Interviewer: An asparagine juts from a helix in the binding site of our target, the CheY-like chemotaxis protein from Halomonas, and faces a 71-residue minibinder.

The target: MAMVLLVMKRPGNARVMANALTTGGHTAISASNHEALTVAMAQFGGPCIAIVDVSDFGPADWQMCQTLHRHAVRFIVLCADHEARRGGQALRYGASSLLQKPIKKPVLLGLLSELTGEATAL

The starting binder: QKSTKEQFEEAKQVIKILKEGGEKVELVLEKVLKDGNKVVAAVYADGRPEFEFVVTKKQFKKLKKFLKKLN

Designer: That is the target's N13. Every structure and binding outcome here is computed, not measured.

Interviewer: The first round is L to H at position 18, where the binder's helix rests on target G12 and V16. Does that strengthen, weaken or preserve binding?

Designer: Weakens it greatly, by this estimate. No reliable complex emerges, probably because polar histidine suits that nonpolar patch poorly.

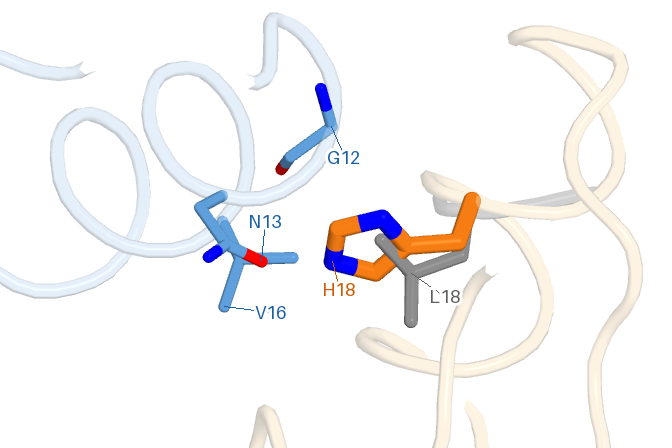
L to H at position 18, overlaid on the earlier pose, with the old side chain gray, the new orange, and target G12, N13 and V16 blue. Here and below, any dashes link polar atoms that lie close in one sampled model; the discussion ignores those that don't recur across predictions.

Interviewer: Binder I17 lies against target R15, V16 and N19. What would you anticipate from I to V at position 17?

Designer: A steep predicted decline, with no dependable placement. Valine is one carbon smaller and may not span that stretch of target helix.

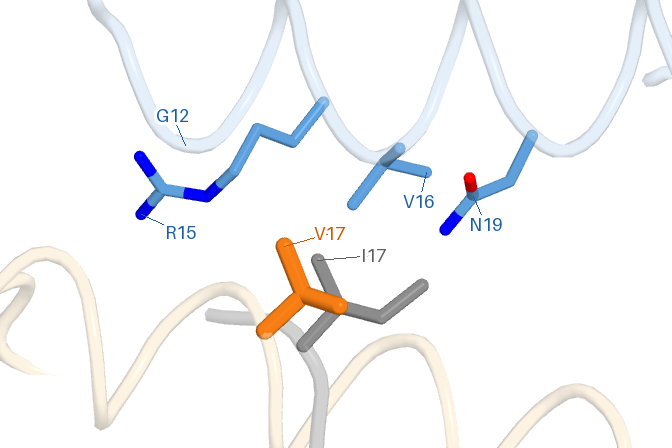
I to V at position 17, with target G12, R15, V16 and N19.

Interviewer: Binder E52 touches target P102, salt-bridges K104 and pairs backbones with I103. Rate E to P at position 52 for affinity.

Designer: Strongly negative, the prediction says, and the docking is uncertain. Proline lacks an amide hydrogen and restricts the backbone, which probably disrupts strand pairing.

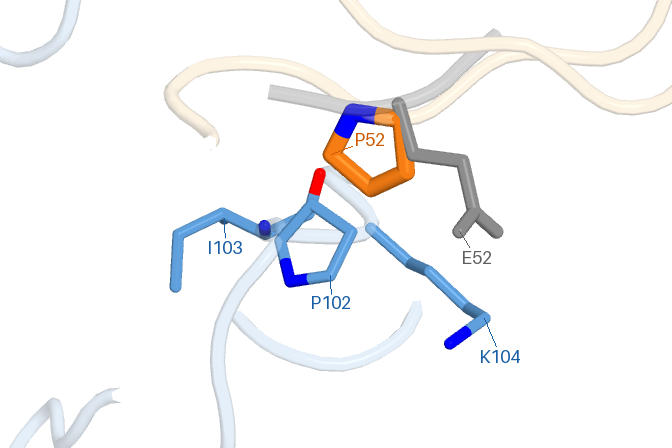
E to P at position 52, overlaid on the earlier pose beside target P102, I103 and K104.

Interviewer: Binder E20 only grazes target R15. Does E to I at position 20 hurt binding?

Designer: Yes, predicted binding suffers badly, with no convincing arrangement. So faint a contact doesn't explain the loss.

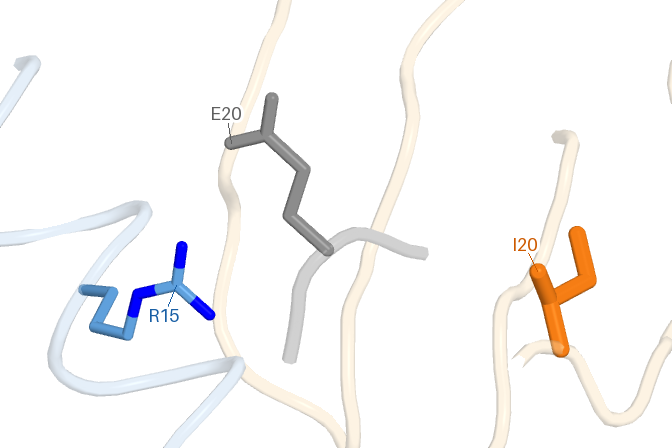
E to I at position 20, overlaid on the earlier pose beside target R15.

Interviewer: In a binder loop, R48 touches target S55 and salt-bridges D56, close to positive R10 and K101. Assess whether R to Q at position 48 damages binding.

Designer: It doesn't; modelled binding is about level. Glutamine meets target R10, as do binder A45 and E50, while binder Y44 and I17 lose contacts. These shifts may cancel, and the start remains the running best.

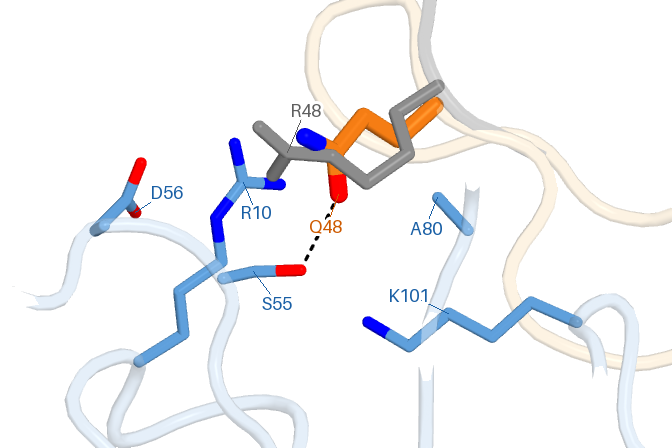
R to Q at position 48, with target R10, S55, D56 and K101.

Interviewer: On a binder strand, F51 sits against target N13, V16 and I103. With F to L at position 51, is binding tightened or loosened?

Designer: Much loosened, by the look of the prediction, which settles on no clear complex. Leucine probably cannot fill the ring's space.

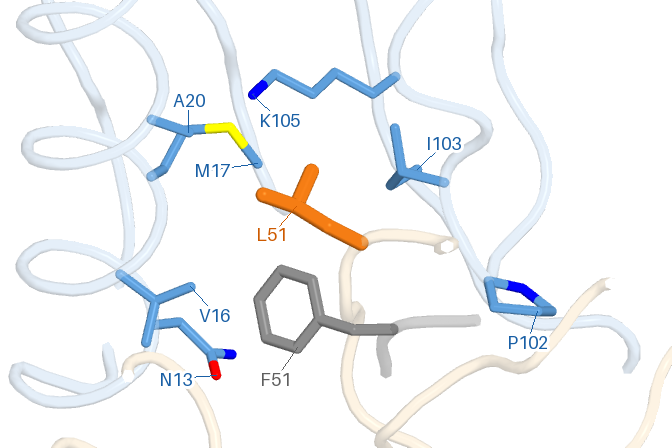
F to L at position 51, with target N13, V16, M17 and I103.

Interviewer: What is your estimate for R to K at position 48, replacing the arginine that bridges to target D56?

Designer: Sharply weaker, by this estimate, with no trustworthy placement. Lysine keeps the charge, yet neutral glutamine is tolerated, so charge alone cannot explain it.

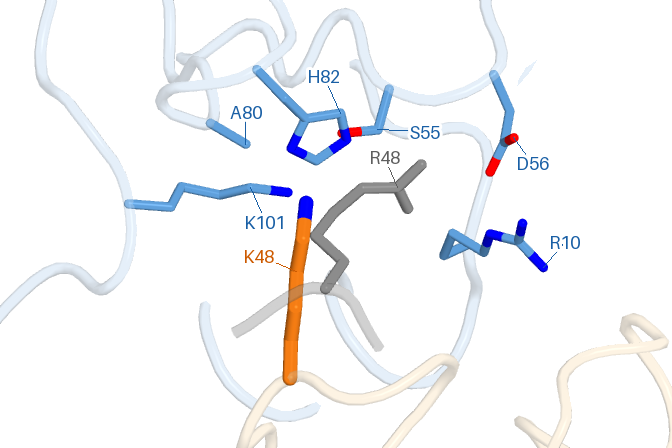
R to K at position 48, with target R10, S55, D56 and K101.

Interviewer: Binder K2 lies in a loop near target K105. What would you anticipate from K to S at position 2?

Designer: A predicted improvement. Serine just brushes target P106, and binder F51 loses its contact with target I103. Removing repulsion between the lysines probably helps. This becomes the running best.

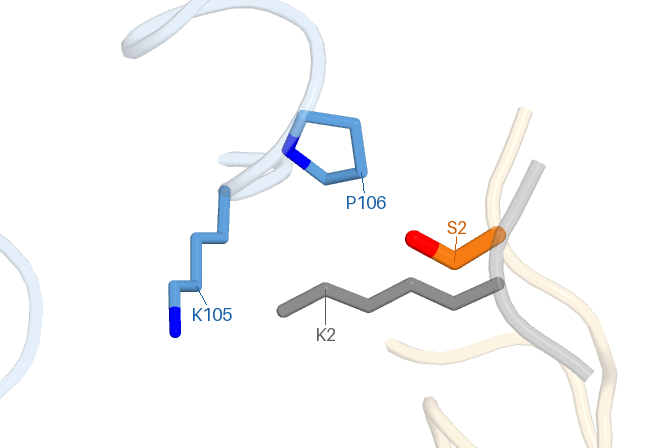
K to S at position 2, with target K105 and P106.

Interviewer: Binder E10 now leans on target K105. Is E to P at position 10 positive, negative or null?

Designer: Very negative for predicted affinity, leaving the complex unresolved. Proline likely distorts the helix, besides removing an acid near that lysine.

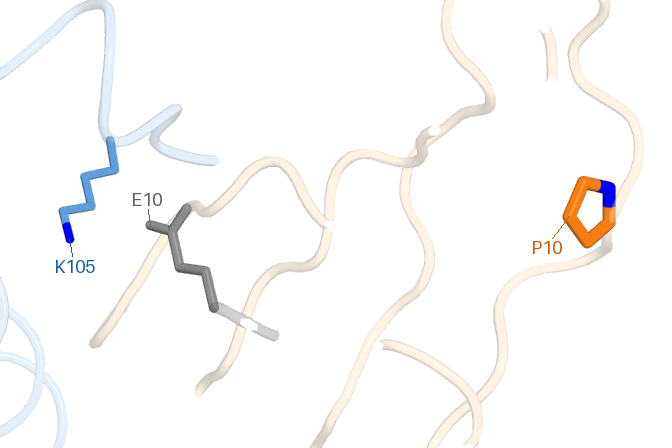
E to P at position 10, overlaid on the earlier pose beside target K105.

Interviewer: Does L to S at position 18, replacing the leucine over target G12 and V16, hurt binding?

Designer: Yes, heavily in the model, with no credible docking. As with histidine, losing hydrophobic cover is the likely cause.

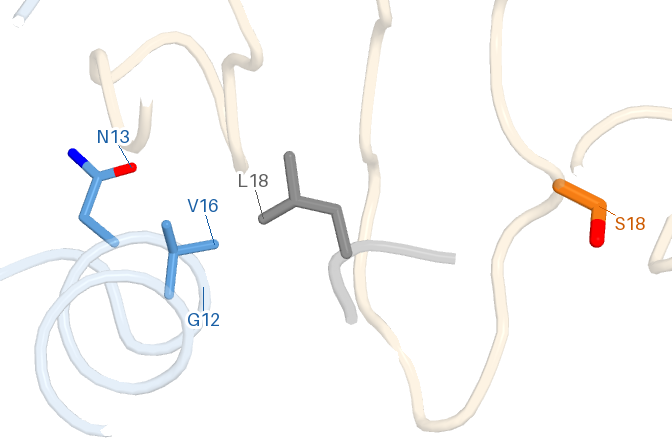
L to S at position 18, overlaid on the earlier pose beside target G12, N13 and V16.

Interviewer: Binder P49 nestles against target P102. Assess whether P to L at position 49 damages binding.

Designer: It does; computed binding suffers greatly. Leucine still touches target P102, so the cost may lie in losing proline's hold on the loop's shape.

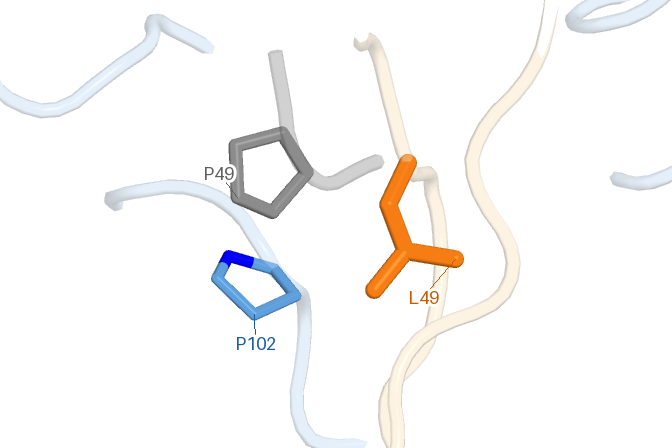
P to L at position 49, with target P102.

Interviewer: Binder G21 hardly reaches target R15. With G to Y at position 21, does binding tighten or loosen?

Designer: It is predicted to loosen drastically, with no secure placement. A bulky ring may not fit between the binder and target helices.

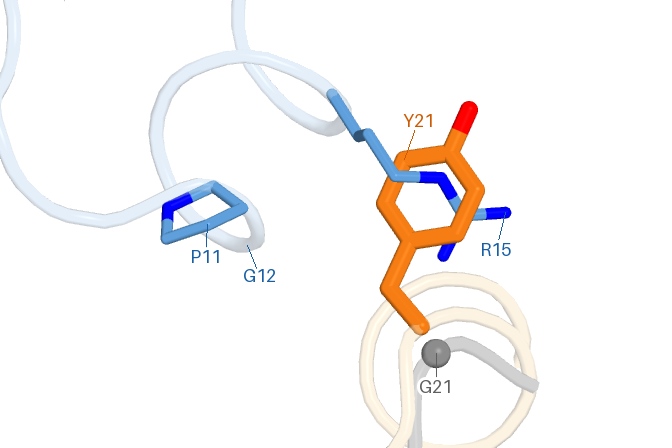
G to Y at position 21, overlaid on the earlier pose beside target P11, G12 and R15.

Interviewer: In the running best, Q13 only skims target N19. Does Q to E at position 13 strengthen, weaken or preserve binding?

Designer: Preserves it, by this estimate. Glutamate makes the same glancing contact, probably too marginal to matter. The edit isn't kept.

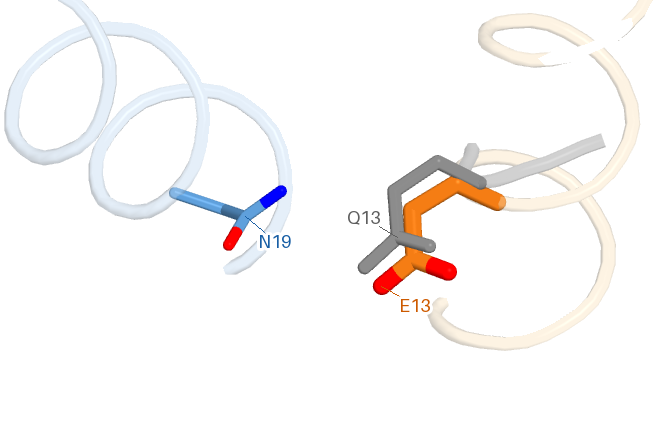
Q to E at position 13, with target N19.

Interviewer: Binder A42, on a strand, has no lasting target contact. What do you anticipate from A to V at position 42?

Designer: An improvement in predicted binding, so it joins the running best. Valine makes no steady contact either, though binder R48 no longer sits close to target K101. Valine may stabilize the strand, but the contacts don't establish a cause.

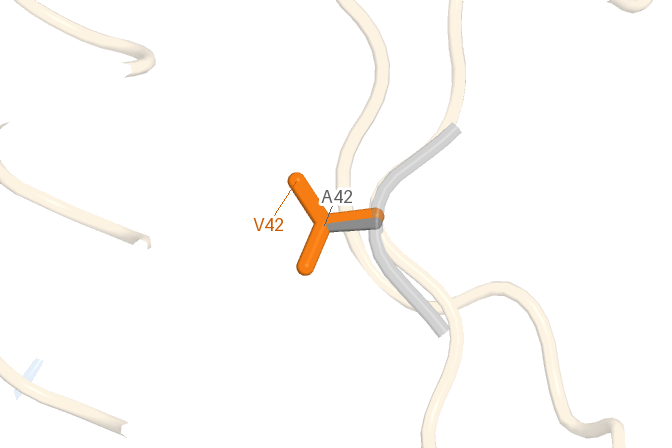
A to V at position 42, with no target residue close enough to draw.

Interviewer: Rate G to S at position 21, again replacing the glycine at the edge of target R15.

Designer: Null for predicted affinity, so glycine stays. Serine lightly meets target G12 and R15, suggesting there is room for a small side chain.

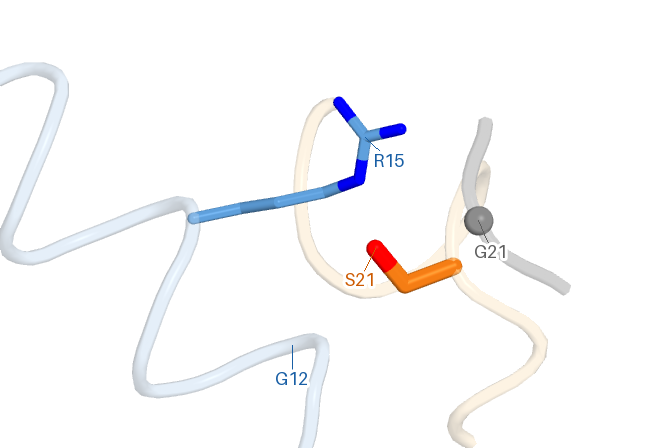
G to S at position 21, with target G12 and R15.

Interviewer: Binder E50 hydrogen-bonds target N13, salt-bridges K101 near acidic D53, and pairs backbones with I103. Does E to K at position 50 hurt?

Designer: Yes, modelled binding falls steeply, and no reliable complex appears. Reversing the charge probably turns attraction to target K101 into repulsion.

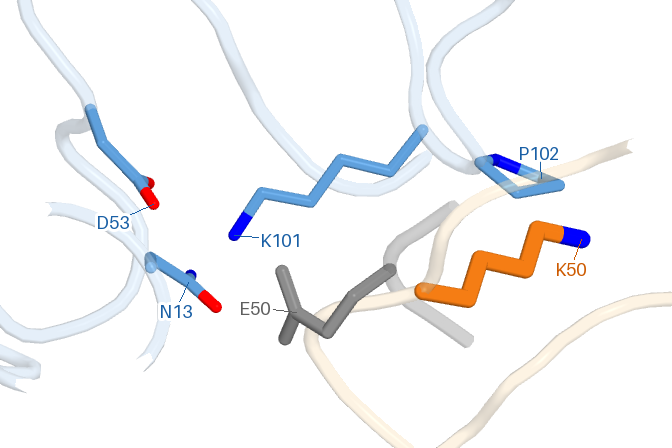
E to K at position 50, overlaid on the earlier pose beside target N13, D53 and K101.

Interviewer: Assess whether E to A at position 52, replacing the glutamate paired with target K104, damages binding.

Designer: It doesn't; predicted binding improves, and the edit is kept. The salt bridge goes, but alanine retains the backbone bond to target I103 and still touches P102 and K104. Binder R48 is again near target K101. Given the proline result, the backbone seems to matter most, though the gain itself is unexplained.

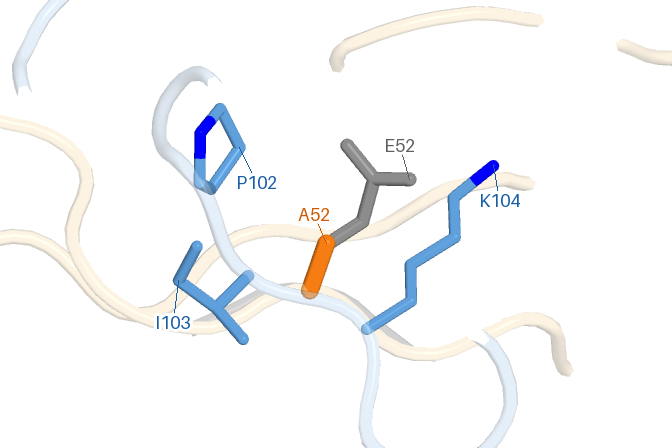
E to A at position 52, with target P102, I103 and K104.

Interviewer: With R to Y at position 48, where arginine meets target S55 and D56, is binding tightened or loosened?

Designer: Greatly loosened, as modelled. Tyrosine lies against target R10 and H82 instead. Binder Y44 loses target R10, binder I17 loses target N19, and binder V42 replaces A41 against target P102. The ring may nudge the interface out of alignment.

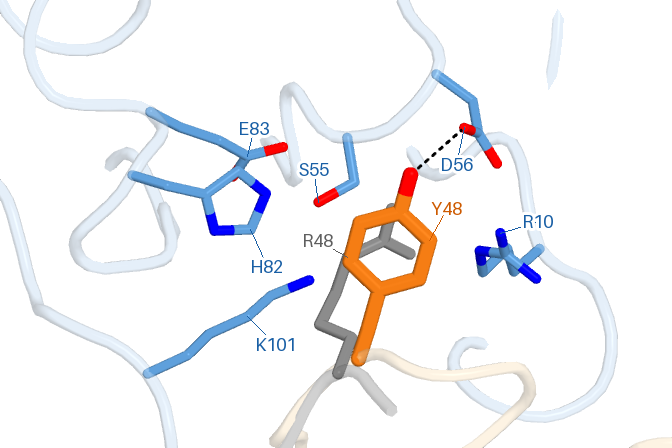
R to Y at position 48, with target R10, S55, D56 and H82.

Interviewer: Which design is best overall?

Designer: The one combining K to S at position 2, A to V at position 42 and E to A at position 52. It is predicted to bind far better than the start, with a confidently modelled interface.

Its sequence: QSSTKEQFEEAKQVIKILKEGGEKVELVLEKVLKDGNKVVAVVYADGRPEFAFVVTKKQFKKLKKFLKKLN

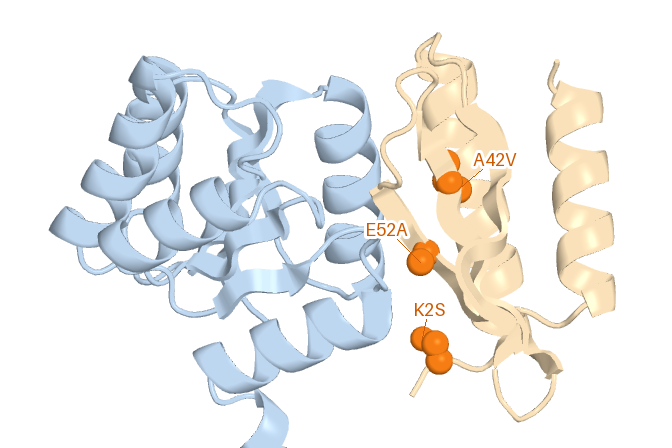
The final complex, target pale blue and binder pale orange, with side chains that differ from the start as orange spheres.

Interviewer: What does this target want from a binder?

Designer: The predictions favor substantial hydrophobic side chains around target V16, supplied by binder I17, L18 and F51. They favor acidic E50 facing target K101 and N13, and backbone bonds from binder positions 50 and 52 to target I103, with alanine preferred at 52. Binder Y44 and D46 also engage target N13 and R10 respectively, though no round tests them.

Elsewhere on the binder, they favor serine over lysine at 2, valine at 42, a small residue at 21, and keeping E20 and P49. Position 48 accepts arginine or glutamine, but not lysine or tyrosine. They argue against polar residues at 18, smaller ones at 17 or 51, a positive charge at 50, and proline at 10 or 52.